A binder for the carboxymuconolactone decarboxylase-like domain-containing protein of Sphingomonas gei has to satisfy several kinds of chemistry at once. The site combines helices bearing hydrophobic and charged side chains with a short strand and loops that offer backbone groups and tryptophan rings. Any polar group that gives up water to enter this interface needs a partner in return, and any hydrophobic group needs room. The starting design is a 63-residue minibinder with three helices.

Target sequence: MTRWSRKAANMPNGCRRPAWRPACASLPICATASCARSAFPRRRAPRCAGSATNFERSSNQGSNMVLKTEDPAFQAGRELRRQMFGEASIERLDAADDFNEPLENYVTSAVFGETWTRPGLTLRERCLITVAISAALNRQIPLKRMVKCAITNGATKEDIRETLLQTTMYIGVAGGVESWGLAAEALKEIDAY

Starting binder sequence: MSYAELLKAAYEFMKEVEETGEADEELFEEIFDKLEDMYKKTKDDEKRVILGNYMRMMYEAVY

Predicted starting complex, target first:
Amino acid sequence: MTRWSRKAANMPNGCRRPAWRPACASLPICATASCARSAFPRRRAPRCAGSATNFERSSNQGSNMVLKTEDPAFQAGRELRRQMFGEASIERLDAADDFNEPLENYVTSAVFGETWTRPGLTLRERCLITVAISAALNRQIPLKRMVKCAITNGATKEDIRETLLQTTMYIGVAGGVESWGLAAEALKEIDAY
Amino acid sequence: MSYAELLKAAYEFMKEVEETGEADEELFEEIFDKLEDMYKKTKDDEKRVILGNYMRMMYEAVY
């Protein structure tokens, strides 16, 4: 009957989570959350009371060119960028100069922190939609990045192919064909082709 | 087990759990430990991000 039972350490914490996946309560085997301090827990990451949602505020004094590090949406977006794109993305974000800070603030907070965290679509689905948009707009760097991000979030090569086929039917073969080559390149770069 | 085979195994495991609502503990541990080992050893930053997220997705599918 029960093929699997793994005890997770129970933590008496309330949590608010990005809803890219429904709460596990819908699965008969769903384990309770557990606290872990590792960069990549085998169990659920710790849920923090109030203090985890608050930052030290001392870093913002005296500059108009400071990232919105105290904004909860910015912090949620920063962590999602780390999760999906790795530390290199965070290094680029943290190195933003005065020319780029308005864009990095907007992208990190509004795009990743507020939109990508919404429960209505999974991260995988959002990646596939963004692949389609990037292909339609002929944006080569974003297209390759989003193909890799789709794989990161559990999409298959077949999901990418179906997305490109759907897009090509609406933008035409002449508009779509380059996106197939760029997607194949991205997949080969991460050995997912 | 190669990188590609490991990702496919993790995907199929998560798909099975989603479809049946049940998980094989021994299979979970085997796949998860291999993901973790490869995550620690790989020198490819992009593959490391992918491996890390597969570990997280595997964990969240069950826990």
């Amino acid at each position: 009957m029960t093929r699997w039972s793994r005890k997770a350490a129970n933590m008496p914490n309330g949590c608010r989570r990005p809803a890219w996946r429904p709460a596990c309560a819908s699965l008969p085997i769903c384990a309770t959350a557990s606290c872990a301090r590792s960069a990549f827990p085998r169990r659920r990451a710790p849920r923090c009371a109030g203090s985890a949602t608050n930052f030290e505020r001392s870093s913002n004094q005296g500059s108009n060119m400071v990232l919105k590090t105290e904004d909860p949406a910015f912090q949620a977006g920063r962590e999602l960028r780390r999760q999906m794109f790795g530390e290199a993305s965070i290094e680029r974000l943290d190195a933003a100069d005065d020319f780029n800070e308005p864009l990095e603030n907007y992208v990190t907070s509004a795009v990743f922190g507020e939109t990508w965290t919404r429960p209505g679509l999974t991260l995988r689905e959002r990646c596939l939609i963004t692949v389609a948009i990037s292909a339609a707009l002929n944006r080569q760097i974003p297209l390759k990045r989003m193909v890799k991000c789709a794989i990161t979030n559990g999409a298959t090569k077949e999901d990418i192919r179906e997305t490109l086929l759907q897009t090509t039917m609406y933008i035409g073969v002449a508009g779509g064909v380059e996106s197939w080559g760029l997607a194949a390149e991205a997949l080969k770069e991460i050995d997912a082709y | 087990m190669s990188y590609a085979e490991l990702l496919k195994a993790a995907y199929e495991f998560m798909k099975e759990v989603e479809e049946t609502g049940e998980a094989d503990e021994e299979l979970f541990e085997e796949i998860f430990d291999k993901l973790e080992d490869m995550y620690k050893k790989t020198k490819d930053d992009e593959k490391r991000v992918i491996l890390g997220n597969y570990m997280r997705m595997m964990y969240e599918a069950v826990y």

All structures and outcomes described here are computed, derived from predicted complexes assessed at the interface, and none is measured. Each step makes a mutation in the template, the best design so far, and is compared with it.

The first step is V62Y, at the end of the binder's third helix, where valine rests against target W4. Compared with the template, the mutation produces equivalent predicted binding. The binder shifts position and the tyrosine finds no lasting partner, so the larger ring apparently offers no net advantage. Valine is retained.

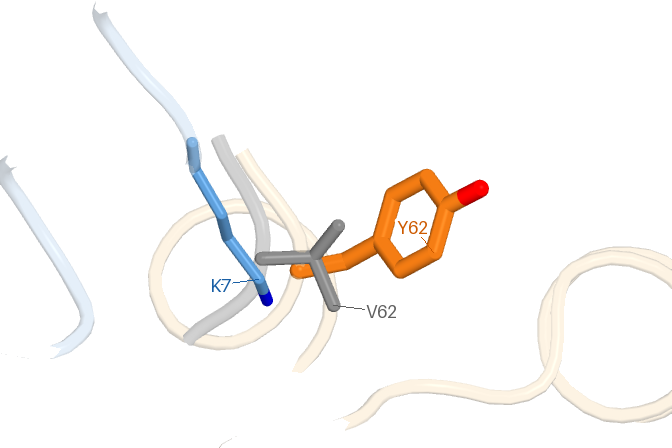
V62Y near target K7, with the old binder laid onto the new pose, the old side chain in gray, the new one in orange and target residues in blue. Dashes in these pictures mark polar contacts in a single prediction; the text counts only contacts that most of the models share.

N53H alters the middle of the third helix, where asparagine hydrogen-bonds to the backbone of target Q83 and lies against target T152. The mutation is predicted to weaken binding greatly. The variant has no reliable placement on the target. Histidine can also form hydrogen bonds, but its bulkier ring probably cannot reproduce the geometry of the small amide. Asparagine stays.

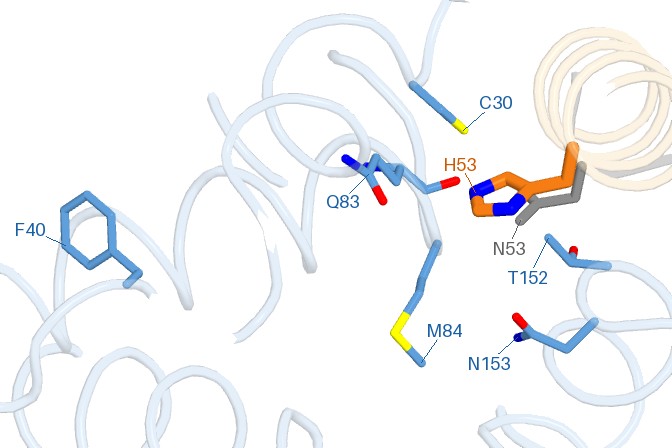
N53H with target Q83, M84, T152 and N153.

M55R, also in the third helix, replaces a methionine that has no persistent contact with the target. The model indicates impaired binding, and the mutation is dropped. Arginine makes no persistent contact either, although the pose moves. The contacts do not explain the loss; a charge here may disturb the binder's own packing.

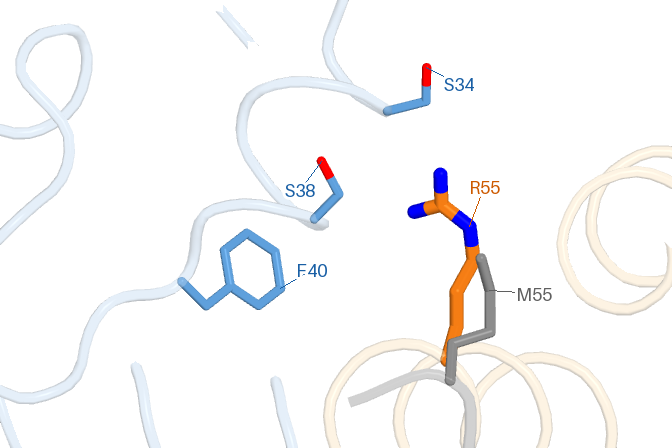
M55R with target S34, S38 and F40.

Consider next Y63Q, at the binder's C-terminus, where tyrosine only grazes target R6. It helps predicted binding and becomes the template. Glutamine itself merely brushes target W4 and P22, but the binder settles differently: its F28 meets target P22, its E29 hydrogen-bonds to target W20, and its V62 gains a backbone hydrogen bond to target W4. The benefit therefore seems indirect, with removal of the terminal ring allowing other residues to engage.

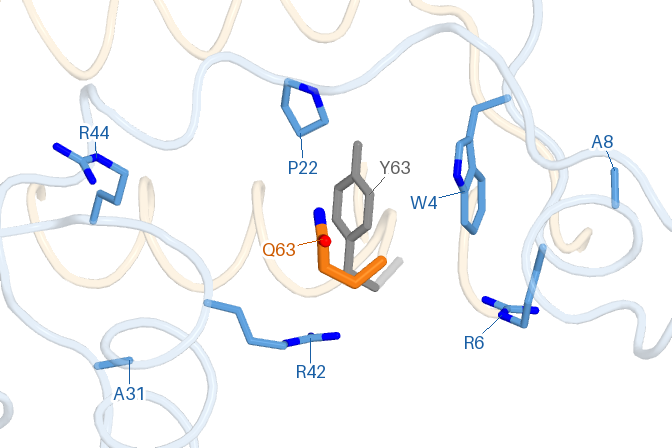
Y63Q with target W4, R6 and P22 among the surrounding residues.

Y59A removes a ring from the third helix that, in the new template, lies against target P22, C24 and L27. Set against that template, the variant is a weaker predicted binder and is discarded. Alanine holds none of these contacts and the pose shifts. Binder E22 also loses its salt bridge to target R3, binder E25 its packing on R3, and binder E29 its hydrogen bond to target W20. The ring probably helps to position this whole side of the interface.

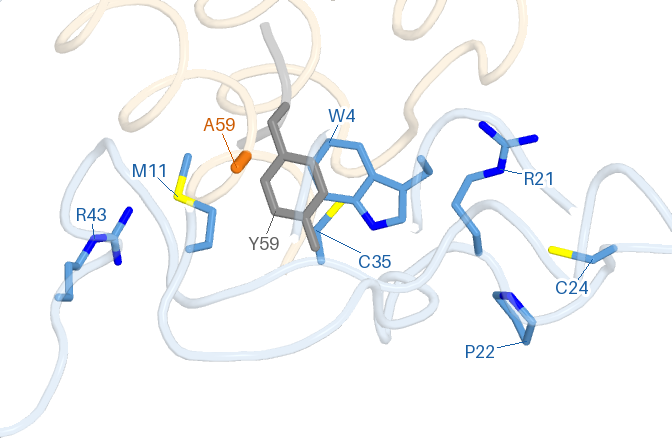
Y59A with target P22, C24 and neighbouring residues.

E25D shortens an acidic side chain in the second helix. The glutamate hydrogen-bonds to target T2, pairs with it backbone to backbone, and lies along target T2, R3, W4 and W20. Predicted affinity goes down, so glutamate is kept. Aspartate has no stable contact, and the repositioned binder loses the backbone bonds from its G21 and A23 to target R6 and W4, along with its E22 salt bridge to target R3. Since the charge is unchanged, the extra methylene of glutamate is probably needed for reach and packing.

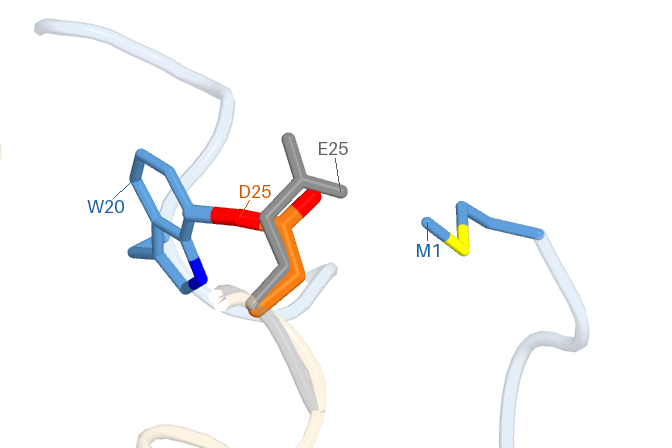
E25D near target M1 and W20, with the old binder laid onto the new pose.

M57L changes a third-helix methionine that covers target N153 and G154. Relative to the template, it produces looser binding in the prediction and is not adopted. Leucine keeps N153 but loses G154. Elsewhere, binder E22 gains contact with target S5 and binder R56 a hydrogen bond to target N153, while binder V62 leaves target P22. The longer, unbranched methionine may follow this surface better than a branched side chain can.

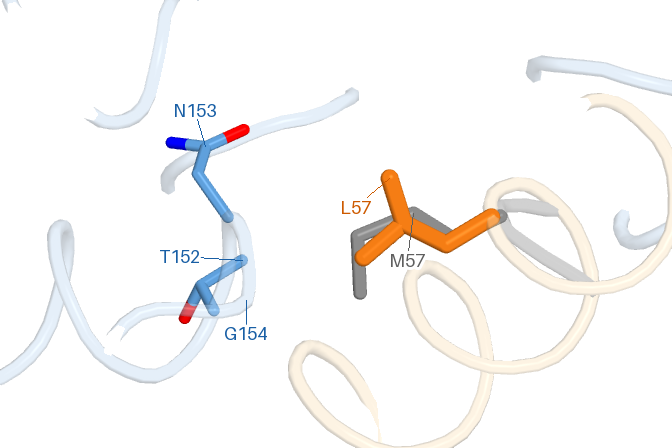
M57L with target T152, N153 and G154.

G21L adds a side chain in the loop after the first helix, where glycine forms a backbone hydrogen bond with the backbone of target R6. The mutation severely weakens modelled binding, and no dependable complex emerges. Glycine can adopt backbone angles that are unfavorable for leucine and takes up little room, and either property could be necessary for this close approach. Glycine remains.

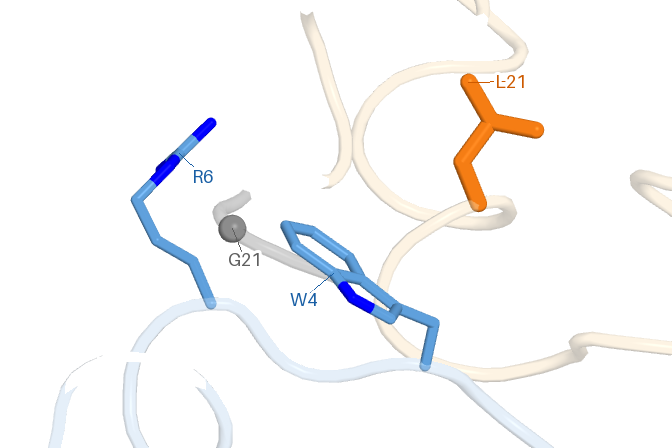
G21L near target W4 and R6, with the variant laid onto the earlier design's pose.

Y54H exchanges rings at a third-helix position in light contact with target I151, T152, G154 and A155. The model indicates essentially unaltered binding, and the template stands. Histidine still skims I151, T152 and G154. Such glancing contacts presumably make few demands on the size or polarity of the ring.

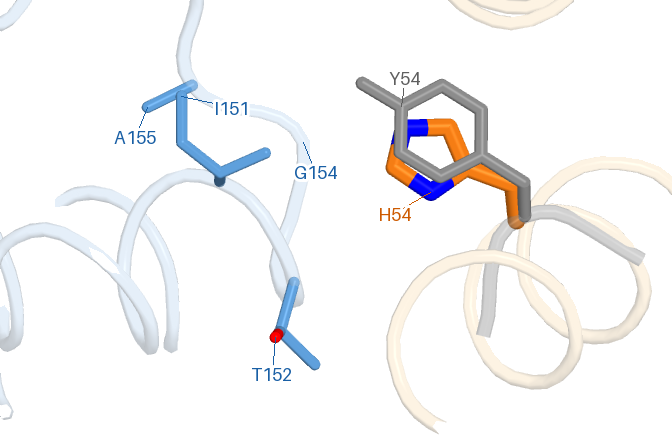
Y54H with target I151, T152, G154 and A155.

We turn to I50L, in the third helix, where isoleucine nestles against target I151, T152 and I190. It badly hurts predicted binding, leaving the binder without a well-defined pose, and is rejected. The two residues are isomers of similar hydrophobicity, so shape is the likely cause: isoleucine branches close to the backbone, whereas leucine carries its bulk further out.

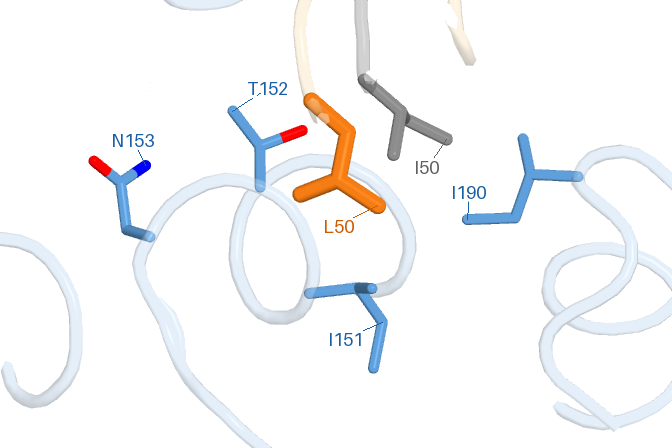
I50L with target I151, T152, N153 and I190.

A61I enlarges a residue near the end of the third helix that makes only marginal contact with target W4 and R6. Set against the template, the variant is a much weaker predicted binder, so alanine stays. Isoleucine has the same marginal contacts, but binder E25 and E29 lose their interactions with target W20, and binder Y59 leaves target C24. The added bulk may disrupt nearby packing, although the local contacts do not account for so large an effect.

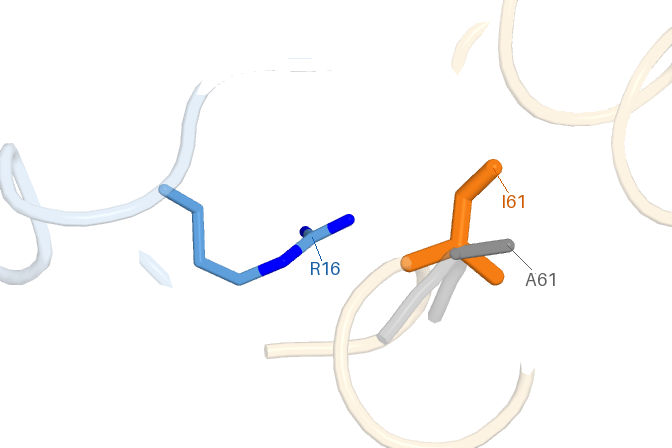
A61I with target R16.

N53Y returns to the binder asparagine that bonds to the backbone of target Q83 and, in this template, packs against both Q83 and target T152. Predicted affinity falls sharply, and the mutation is discarded. As with histidine, the model cannot place the binder with confidence. Both results suggest a confined position that suits a compact hydrogen-bonding group and has little room for a ring.

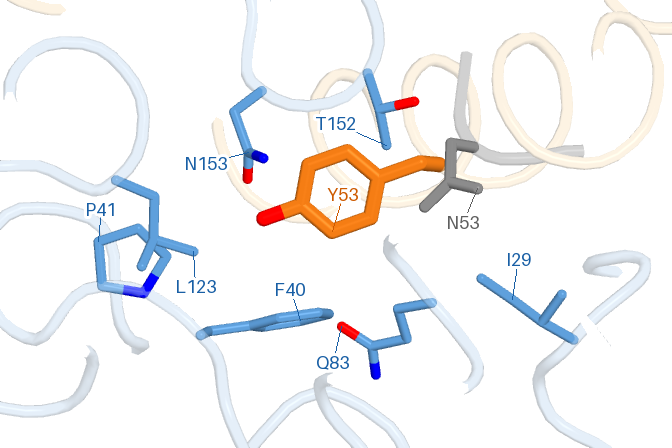
N53Y with target Q83, T152, N153 and other nearby residues.

V49G strips the side chain from a third-helix valine that sits against target F85. Compared with the template, it produces far looser predicted binding, with no trustworthy pose, and valine is retained. Glycine offers no hydrophobic surface to the phenyl ring and also tends to destabilize helices. This step cannot separate the two effects.

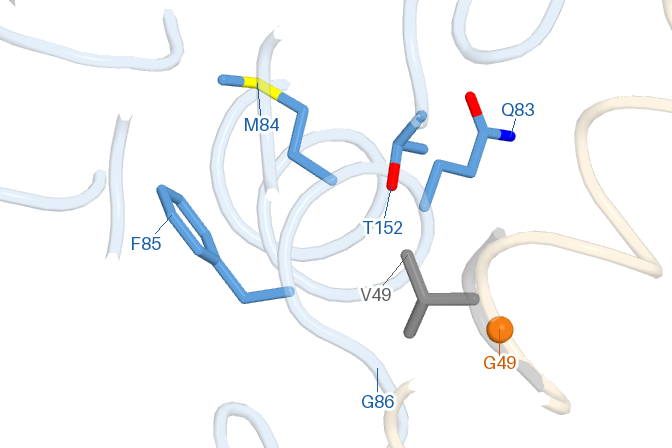
V49G with target F85 and its neighbours Q83, M84, G86 and T152.

Y3F removes a hydroxyl from the binder's first helix, where tyrosine rests on target D191. The mutation improves predicted binding, and Y3F+Y63Q becomes the template. Phenylalanine keeps D191 and also reaches target I190. Binder K47 now contacts I190 as well, and binder Y54 hydrogen-bonds to the backbone of target I151, though the bond from binder E29 to target W20 is lost. The less polar ring plausibly sits more easily beside the isoleucine, with no hydroxyl to desolvate.

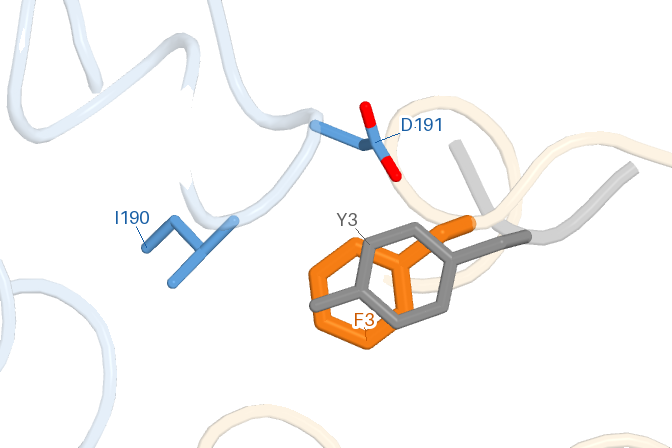
Y3F with target I190 and D191.

E46Y replaces a glutamate early in the third helix that forms a salt bridge with target K148 and packs against both K148 and target I190. The model indicates strongly impaired binding, and the mutation is not kept. Tyrosine still touches both residues but cannot form the ion pair, and the pose shifts, bringing binder M14 onto target F40. Packing alone apparently cannot replace the charge, although the bulk of the ring may also contribute.

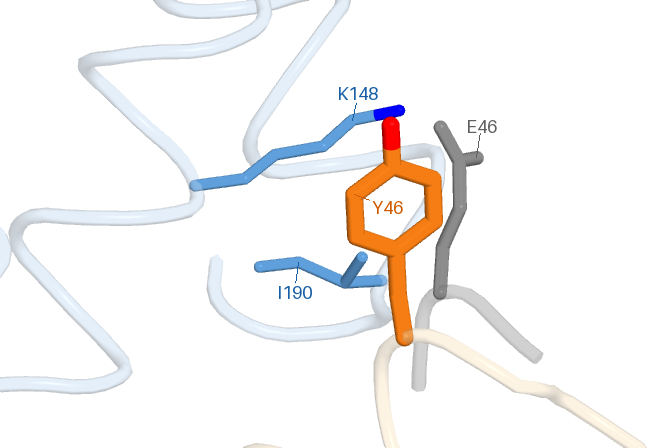
E46Y with target K148 and I190.

Consider F32H, in the second helix, where phenylalanine leans on target L27. It makes no appreciable difference to predicted binding, and the template is unchanged. Histidine preserves the L27 contact, although binder E25 loses its packing on target R3 and binder V62 its backbone bond to target W4. A more polar ring seems adequate here.

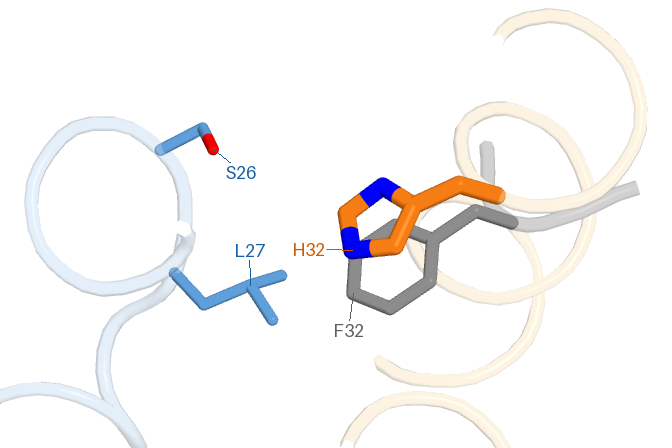
F32H with target S26 and L27.

The best design overall is Y3F+Y63Q. Its predicted binding is far better than that of the starting design, and its interface is modelled with confidence.

Final binder sequence: MSFAELLKAAYEFMKEVEETGEADEELFEEIFDKLEDMYKKTKDDEKRVILGNYMRMMYEAVQ

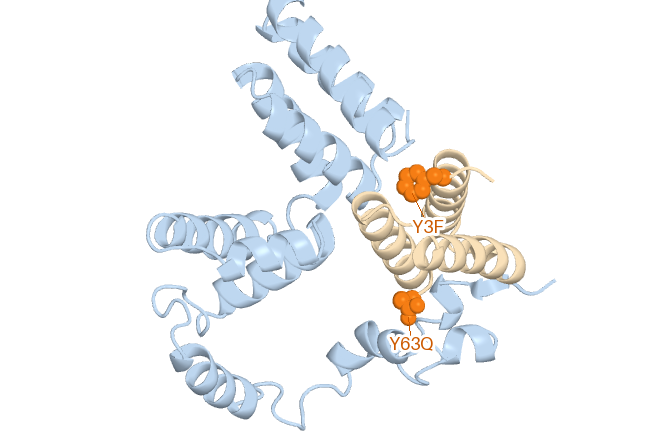
The whole final complex, with the target in pale blue, the binder in pale orange and the side chains that differ from the start as orange spheres.

The predictions favor a binder that holds two regions of this target. On the helical surface, the binder's third helix needs closely matched side chains: an acid at 46 for target K148, a small hydrophobic group at 49 for target F85, isoleucine at 50 for target I151, T152 and I190, a compact amide at 53 for the backbone of target Q83, and methionine at 57 across target N153 and G154. Phenylalanine is preferred to tyrosine at binder position 3, beside target I190 and D191. Along the target's N-terminal segment, the predictions favor backbone pairing through binder G21, A23 and E25, with glycine at 21 and the full length of glutamate at 25. Tyrosine is preferred to alanine at binder position 59, and glutamine to tyrosine at 63.

Histidine at binder position 32 or 54 and tyrosine at 62 are tolerated in the templates tested, without predicted gain. The changes to avoid are rings at 46 or 53, added bulk at 21 or 61, arginine at 55, and loss of the side chain at 49 or 59. Even conservative exchanges at 25, 50 and 57 lower predicted affinity, which suggests that this site demands the right length and branching as much as the right charge or hydrophobicity.